# A helical minibinder on the loops of a DUF1499 protein

The surface this binder covers is mostly loop. One stretch presents tryptophan, proline, isoleucine and phenylalanine in a hydrophobic ridge, with an arginine and a lysine on one flank and a loop bearing histidine, serine and leucine on the other. It belongs to a DUF1499 domain-containing protein from Lewinella sp. 4G2.

Target sequence: MTKTLKACPNKPNCVSTQATEKQHQADPIPYTGSKEEAKTRLLSILDDTKRTTRRTVETDYIHYTFKTWPIPFTDDVEFLFDDANKVIHFRSASRVGHSDLGANRKRMNKIVSAFSAK

Starting binder, 74 residues with three helices: QNIIEVLEEVEKQGLPDKEMIAFLDAVEKAPIEEIKELKQTGGDKEELKELEENYETVRKFKEKYLKKVAKKNQ

Predicted structure:
């Protein structure tokens, strides 16, 4: 059975590939080849990013935290592999506050761009 | 982007007072845990200094904002 990521709260501080609300929507990341190759590529991108911390890495699930600047809010960035459909779902959400000033979406756009560049 | 620019941009959004106060409370609290962690572990001194300076900047901004709210409600 396919796992799911937590729903976004009704605040402008969350983006999710599994959200239906326009303010939260994002497209899942397509990949080719094996899940393990895609997972390795994603982890390399995440590990090369400043102000991040690896929290959990499981077979189909990855969790990192990011601390923003100049206000060091903690954002949770989670990935869920759907190998049947060859896509990576993600959720990037702030733990506190209401507006992230576009930080979560901007972050995910950069990660997606880096992943797709290979 | 520096912290003053961030705070001013949010203020321009015209949030209801309760939402703005909740935001300022969150911004004020955000560096506290990282400051504590850096002091305990002997982390990056320049990052710590900037966090402490930003904390004071937010505190002053919040005080100023709360005074505006108080005058508006008189």
């Amino acid at each position: 059975m396919t796992k799911t990521l937590k729903a976004c709260p009704n605040k402008p501080n969350c983006v999710s590939t599994q959200a239906t609300e326009k303010q939260h929507q994002a497209d899942p990341i397509p990949y080719t080849g094996s899940k393990e190759e895609a997972k390795t590529r994603l982890l390399s991108i995440l590990d090369d990013t400043k102000r991040t911390t690896r929290r959990t890495v499981e077979t189909d699930y990855i969790h990192y935290t990011f601390k923003t600047w100049p206000i060091p809010f903690t954002d949770d960035v989670e990935f869920l592999f759907d190998d049947a459909n060859k896509v990576i779902h993600f959720r990037s959400a702030s733990r506190v506050g209401h507006s992230d000033l576009g930080a979560n979406r901007k972050r995910m756009n950069k990660i997606v761009s880096a992943f797709s560049a290979k | 982007q520096n912290i003053i620019e961030v705070l001013e941009e949010v203020e321009k959004q015209g949030l209801p007072d309760k939402e703005m106060i909740a935001f300022l409370d969150a911004v004020e609290k955000a560096p506290i845990e990282e400051i504590k962690e850096l002091k305990q572990t002997g982390g990056d001194k320049e990052e710590l200094k900037e966090l402490e300076e930003n904390y004071e900047t937010v505190r002053k901004f919040k005080e100023k904002y709360l005074k505006k709210v108080a005058k508006k409600n008189q």

Every structure and effect here is computed, with a prediction model judging each interface, and nothing is measured. Each mutant is made from, and compared with, the incumbent, the best design so far.

## Helices 1 and 2

Problem: What follows from I to R at position 3, in helix 1, with L to M at position 15, in a loop?

Solution: The mutant ranks far worse. Binder I3 rests against target P70 and I71, while L15 has no regular partner. The mutant cannot be placed reliably, and a charge on the hydrophobic ridge is a plausible cause.

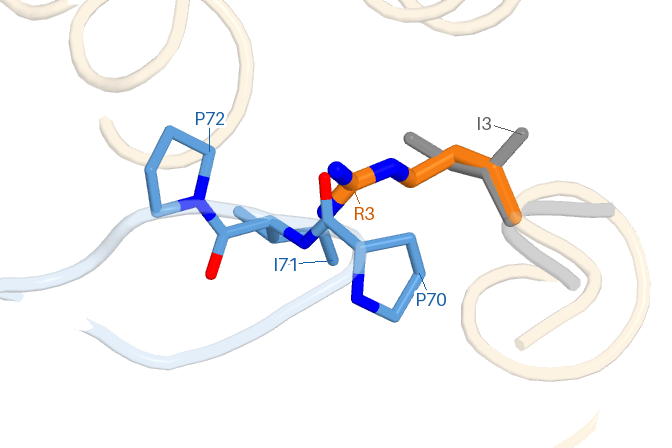
I to R at position 3 near target P70, I71 and P72, overlaid on the earlier pose, with the old side chain gray, the new orange and the target blue. These views use one predicted model apiece and draw its polar contacts as dashes; some don't hold up in repeat predictions, and the text doesn't count them.

Problem: How does helix 2 take F to L at position 23 and A to M at position 30?

Solution: Binding is predicted to weaken sharply. Binder F23 meets target H98, and A30 lies against target P72 and F73. The mutant's pose is uncertain; methionine may need more room than alanine's site offers.

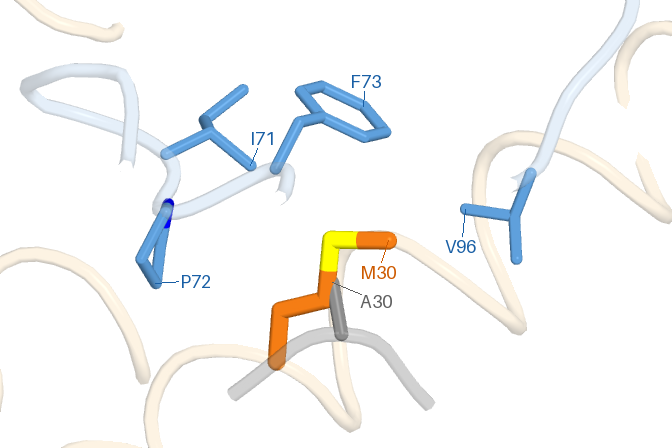
A to M at position 30, with target I71, P72, F73 and V96.

Problem: What about E to D at position 19 and V to I at position 27, also in helix 2?

Solution: The pair is predicted to be deleterious. The shorter D19 gives up a faint contact with target H98. Binder I27 meets target I71 and F73 just as valine does, so the contacts explain little, though its extra carbon may crowd them.

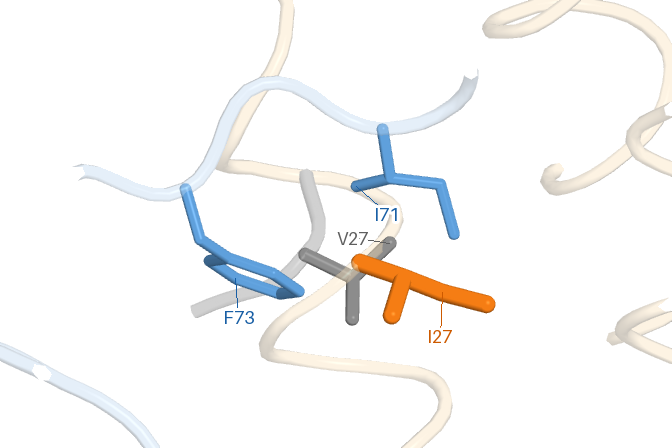
V to I at position 27, with target I71 and F73.

## The ridge from P70 to F73

Problem: Consider V to M at position 6, A to F at position 26, A to F at position 30 and E to Y at position 37. What happens?

Solution: This mutant ranks worse. In the incumbent, V6 covers target P70 and I71, A26 grazes target F73, A30 sits on the ridge, and E37 pairs with target K67. No dependable pose emerges, perhaps through added bulk or loss of that salt bridge.

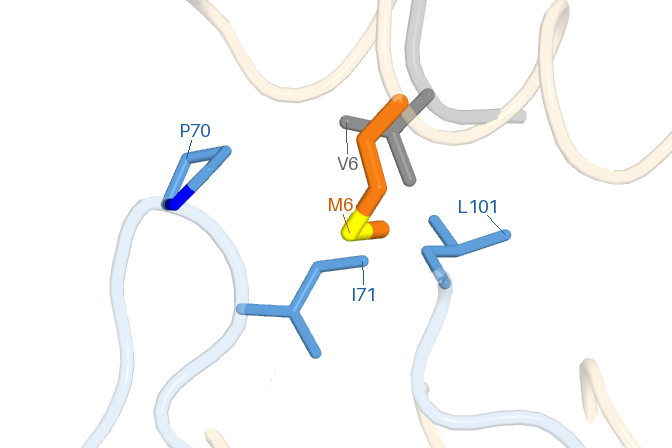
V to M at position 6, overlaid on the earlier pose, with target P70, I71 and L101.

Problem: What comes of V to M at position 10, A to Y at position 26, E to L at position 47 and N to Y at position 54?

Solution: Weaker binding is predicted. Binder V10 touches target L101, and A26 skims target F73. In helix 3, E47 forms a salt bridge with target R51, and N54 hydrogen-bonds to the target backbone at P70. Leucine cannot supply that charge, and tyrosine has a very different reach from asparagine, but an unsettled pose leaves the cause open.

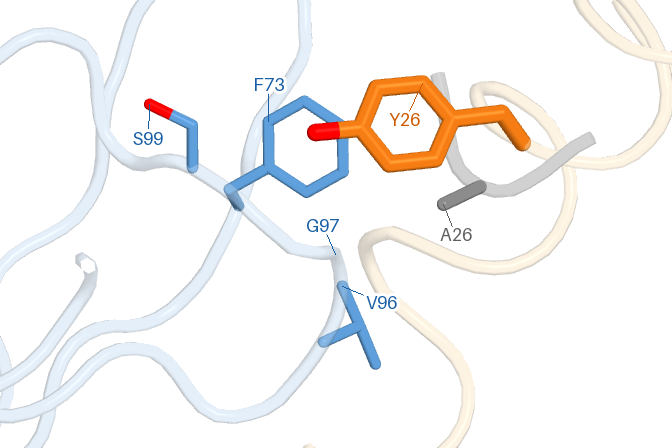
A to Y at position 26, with target F73, V96, G97 and S99.

Problem: How does the binder fare with N to T at position 2, near its amino terminus, and V to A at position 27?

Solution: It ranks better and becomes the incumbent, carrying both replacements. T2 only brushes target P70, as asparagine does, and A27 still meets target I71 and F73. Binder F23, A26 and E34 now reach target F73, V96 and P72 respectively, although E47 leaves target W69. The smaller side chain may let helix 2 settle closer, but its effect is not isolated.

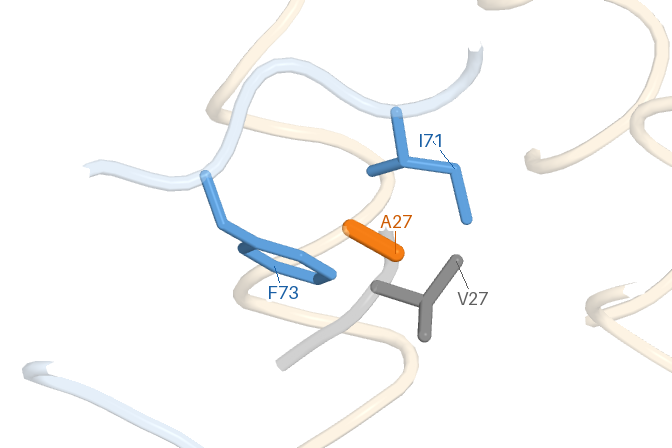
V to A at position 27, with target I71 and F73.

Problem: What is the effect of I to Y at position 3, V to L at position 10, A to H at position 27 and E to Q at position 37?

Solution: The set is predicted to be strongly deleterious, leaving no trustworthy pose. Binder E37 now scarcely reaches target K67, so suspicion falls more on the others: larger polar rings against the ridge at positions 3 and 27, and a longer side chain facing target L101.

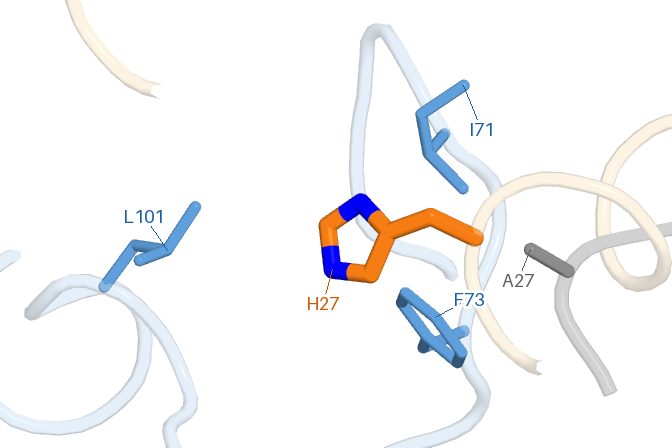
A to H at position 27, with target I71, F73 and L101.

## The flank at R51, K67 and W69

Problem: Take Q to E at position 13, F to Y at position 23, E to Y at position 34 and T to I at position 57. Where does this mutant rank?

Solution: It ranks better, and all four replacements pass into the new incumbent. Binder Y34 trades a salt bridge with target R51 for packing across target R51, K67, W69 and P72. An aromatic face suits both rings and long basic side chains, which may explain the gain.

Binder E13 keeps the hydrogen bond to target S99, Y23 stays on target F73, and I57 has no lasting contact. Elsewhere, binder L7 reaches target I71, E47 returns to target W69, and E50 hydrogen-bonds to that tryptophan.

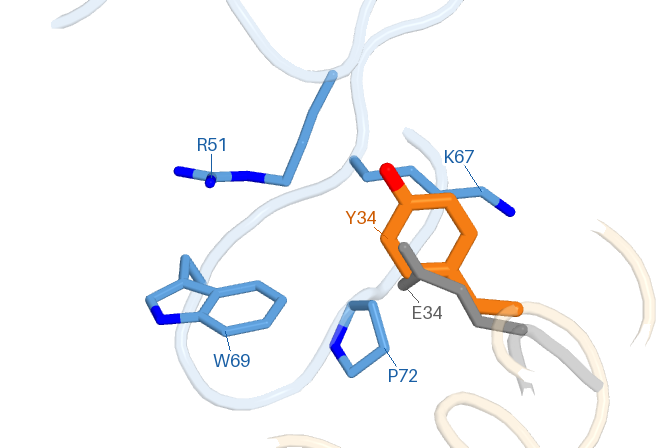
E to Y at position 34, with target R51, K67, W69 and P72.

Problem: What if leucine appears four times: I to L at position 3, P to L at position 31, Y to L at position 34 and E to L at position 47?

Solution: These replacements are predicted to weaken binding. L3 and L31 keep their ridge partners, but L34 loses target R51 and W69, and L47 forfeits the salt bridge to R51. Binder L7, E9 and E50 also lose interactions. Leaving the arginine without these partners is a likely cost.

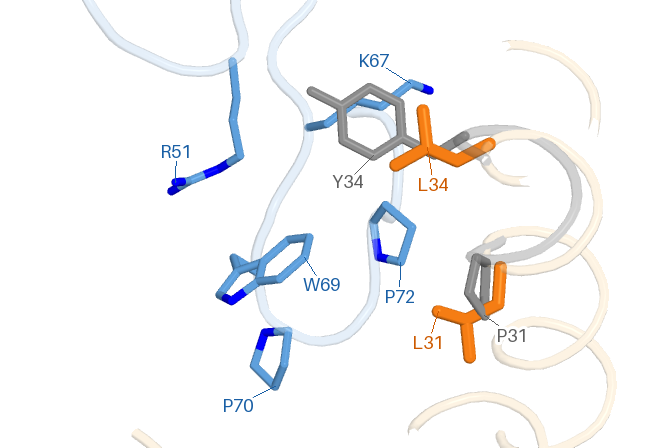
Y to L at position 34 and P to L at position 31, with target R51, K67, W69, P70 and P72.

Problem: What results from E to T at position 13, L to E at position 15, P to F at position 31 and E to N at position 47?

Solution: The mutant ranks far worse. The original residues engage target S99, H98, P72 and R51 respectively, and the new pose is too uncertain to read. Shorter, neutral side chains at 13 and 47 may fail to preserve the polar links.

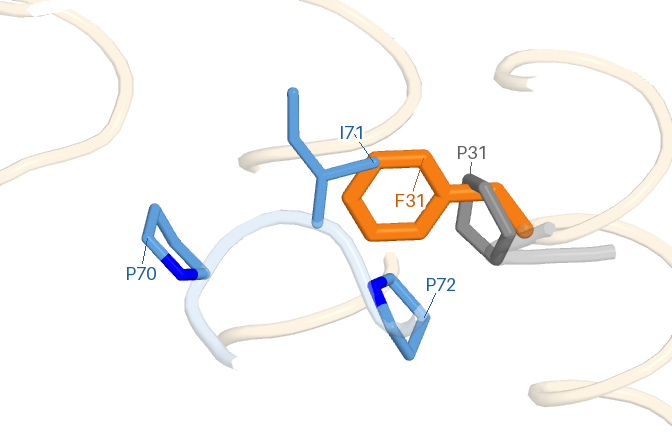
P to F at position 31, overlaid on the earlier pose, with target P70, I71 and P72.

## The helices around P70 and I71

Problem: How do I to A at position 3, P to L at position 31, E to Q at position 50 and L to T at position 51 act together?

Solution: They are predicted to strengthen binding, and this mutant becomes the incumbent. Binder A3 keeps target P70 but releases I71, which binder V58 now reaches. L31 stays on target P72, and Q50 rests on target W69 without the hydrogen bond. Binder T51 leaves P72 and only skims W69, while Y34 loses W69 and L15 loses target H98.

With so much contact lost, the gain is not readily explained. Leucine may support helix 2 better than proline, though it also appears in an earlier mutant that ranks worse.

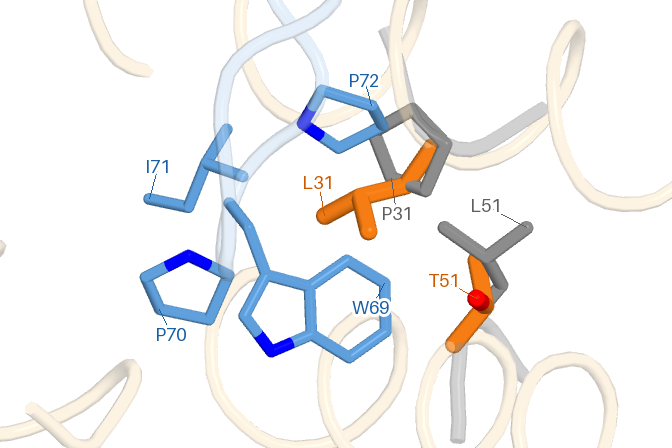
P to L at position 31 and L to T at position 51, with target W69, P70, I71 and P72.

Problem: What do A to I at position 3, E to M at position 9, V to T at position 10 and E to A at position 63 bring?

Solution: The combination is predicted to be neutral, so the incumbent stays. Binder I3 regains target I71 as L7 and V58 lose it, suggesting alternative ways to cover that residue. M9 and T10 retain only faint contact with target L101, and position 63 has no steady partner either way.

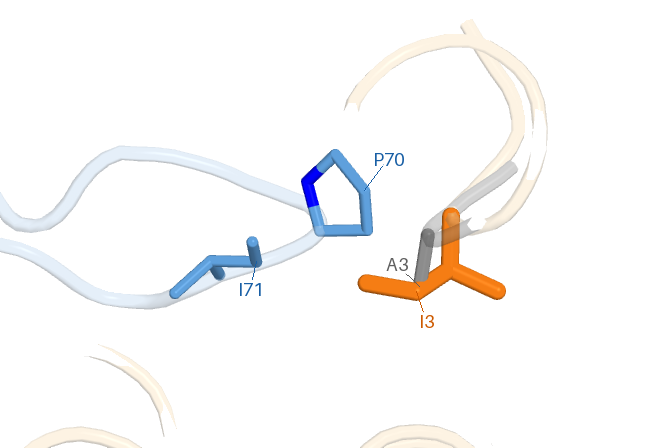
A to I at position 3, with target P70 and I71.

Problem: And A to W at position 3, Y to F at position 23, L to H at position 31 and E to P at position 37?

Solution: Much weaker binding is predicted, with no reliable placement. Phenylalanine at 23 already serves earlier incumbents. Likelier culprits are tryptophan crowding target P70, polar histidine facing target P72, or proline disrupting helix 2.

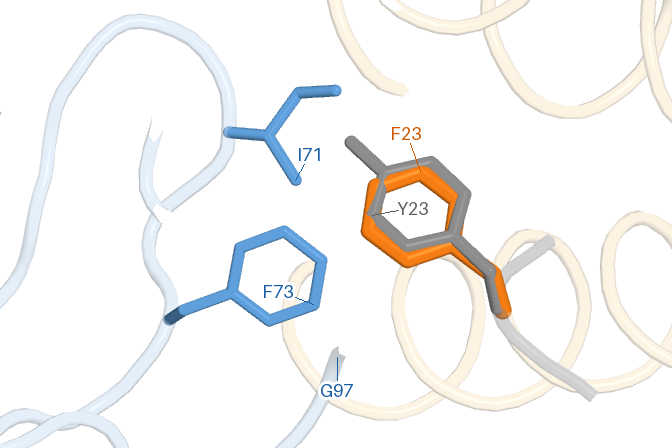
Y to F at position 23, overlaid on the earlier pose, with target I71, F73 and G97.

## S99 and the face of helix 2

Problem: What happens with E to D at position 13, L to T at position 31, Y to L at position 34 and N to D at position 54?

Solution: This mutant ranks far worse. Binder D13 loses the hydrogen bond to target S99, perhaps for lack of reach. D54 loses the one to the target's P70 backbone, whose carbonyl needs a donor that aspartate lacks. T31 and L34 keep target P72, but L34 leaves target R51 and K67, and E47 leaves target W69. New contacts from binder V6 to target I71 and L101 evidently do not compensate.

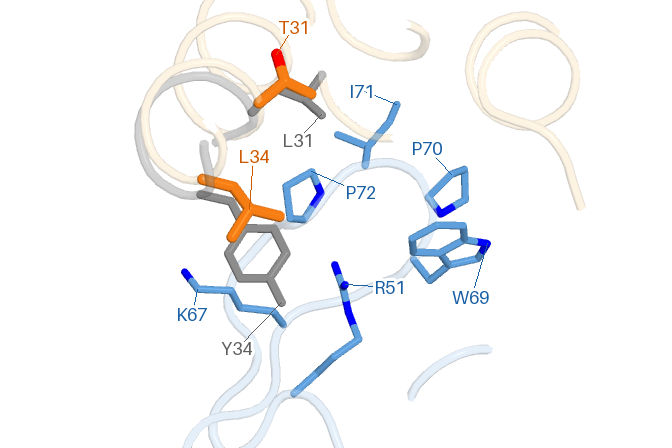
Y to L at position 34 and L to T at position 31, with target R51, K67, W69, P70, I71 and P72.

Problem: How about Q to A at position 1, A to L at position 3, E to S at position 13 and A to F at position 27?

Solution: The prediction is that they are deleterious. Position 1 still just grazes target P70, and L3 adds target I71, but the short S13 no longer holds target S99. F27 keeps target I71 and F73, while binder L7, E9 and Y23 lose their packing, as though the ring displaces its neighbours.

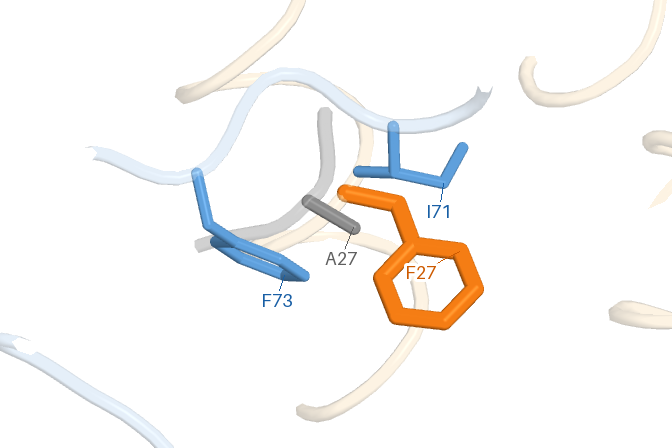
A to F at position 27, with target I71 and F73.

Problem: What follows from A to N at position 3 and A to Y at position 30?

Solution: The mutant ranks far worse and has no convincing pose. Asparagine brings polarity to the site facing target P70, and tyrosine brings bulk to the one facing P72 and F73. Every enlargement at position 30 accompanies an uncertain pose, which suggests tight space, though none is tested alone.

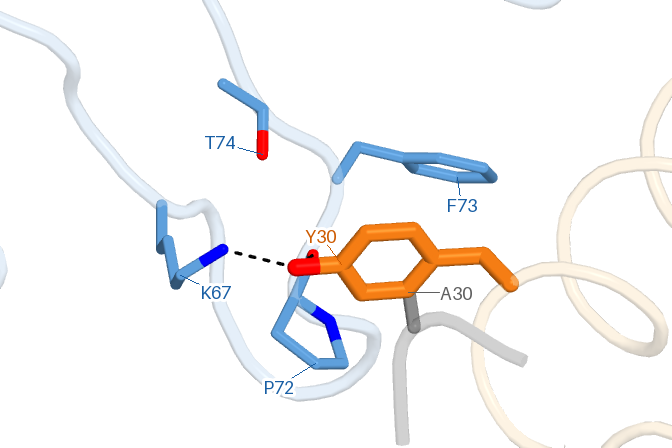
A to Y at position 30, with target K67, P72, F73 and T74.

## The whole interface

The best design is the mutant that introduces A3, L31, Q50 and T51, retaining T2, E13, Y23, A27, Y34 and I57 from earlier incumbents. It ranks far better than the start, with a confidently predicted interface.

Final sequence: QTAIEVLEEVEKEGLPDKEMIAYLDAAEKALIEYIKELKQTGGDKEELKQTEENYEIVRKFKEKYLKKVAKKNQ

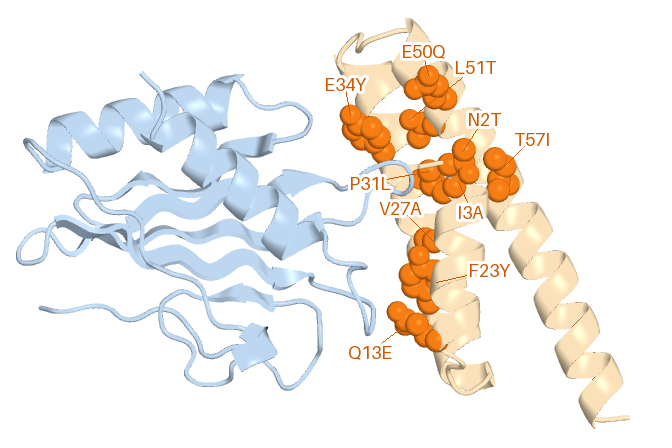
The final complex, with the target pale blue, the binder pale orange and side chains that differ from the start as orange spheres.

Because the replacements come in groups, preferences at single positions remain inferences. The predictions favor a close nonpolar fit around the target's P70 to F73 ridge: alanine at binder positions 27 and 30, alanine or isoleucine at 3, and support from V6, L7, Y23, L31 and V58.

On the flanks, they favor tyrosine at binder position 34 across target R51, K67 and P72, and glutamate at 47 to pair with R51 and join Q50 against W69. They also favor asparagine at 54 for the target's P70 backbone, and a long polar side chain at 13 for target S99. The designs to avoid, by these predictions, add bulk at 27 or 30, put charged, polar or aromatic residues at 3, swap the tyrosine at 34 for leucine, or give up the polar links at 13, 47 and 54.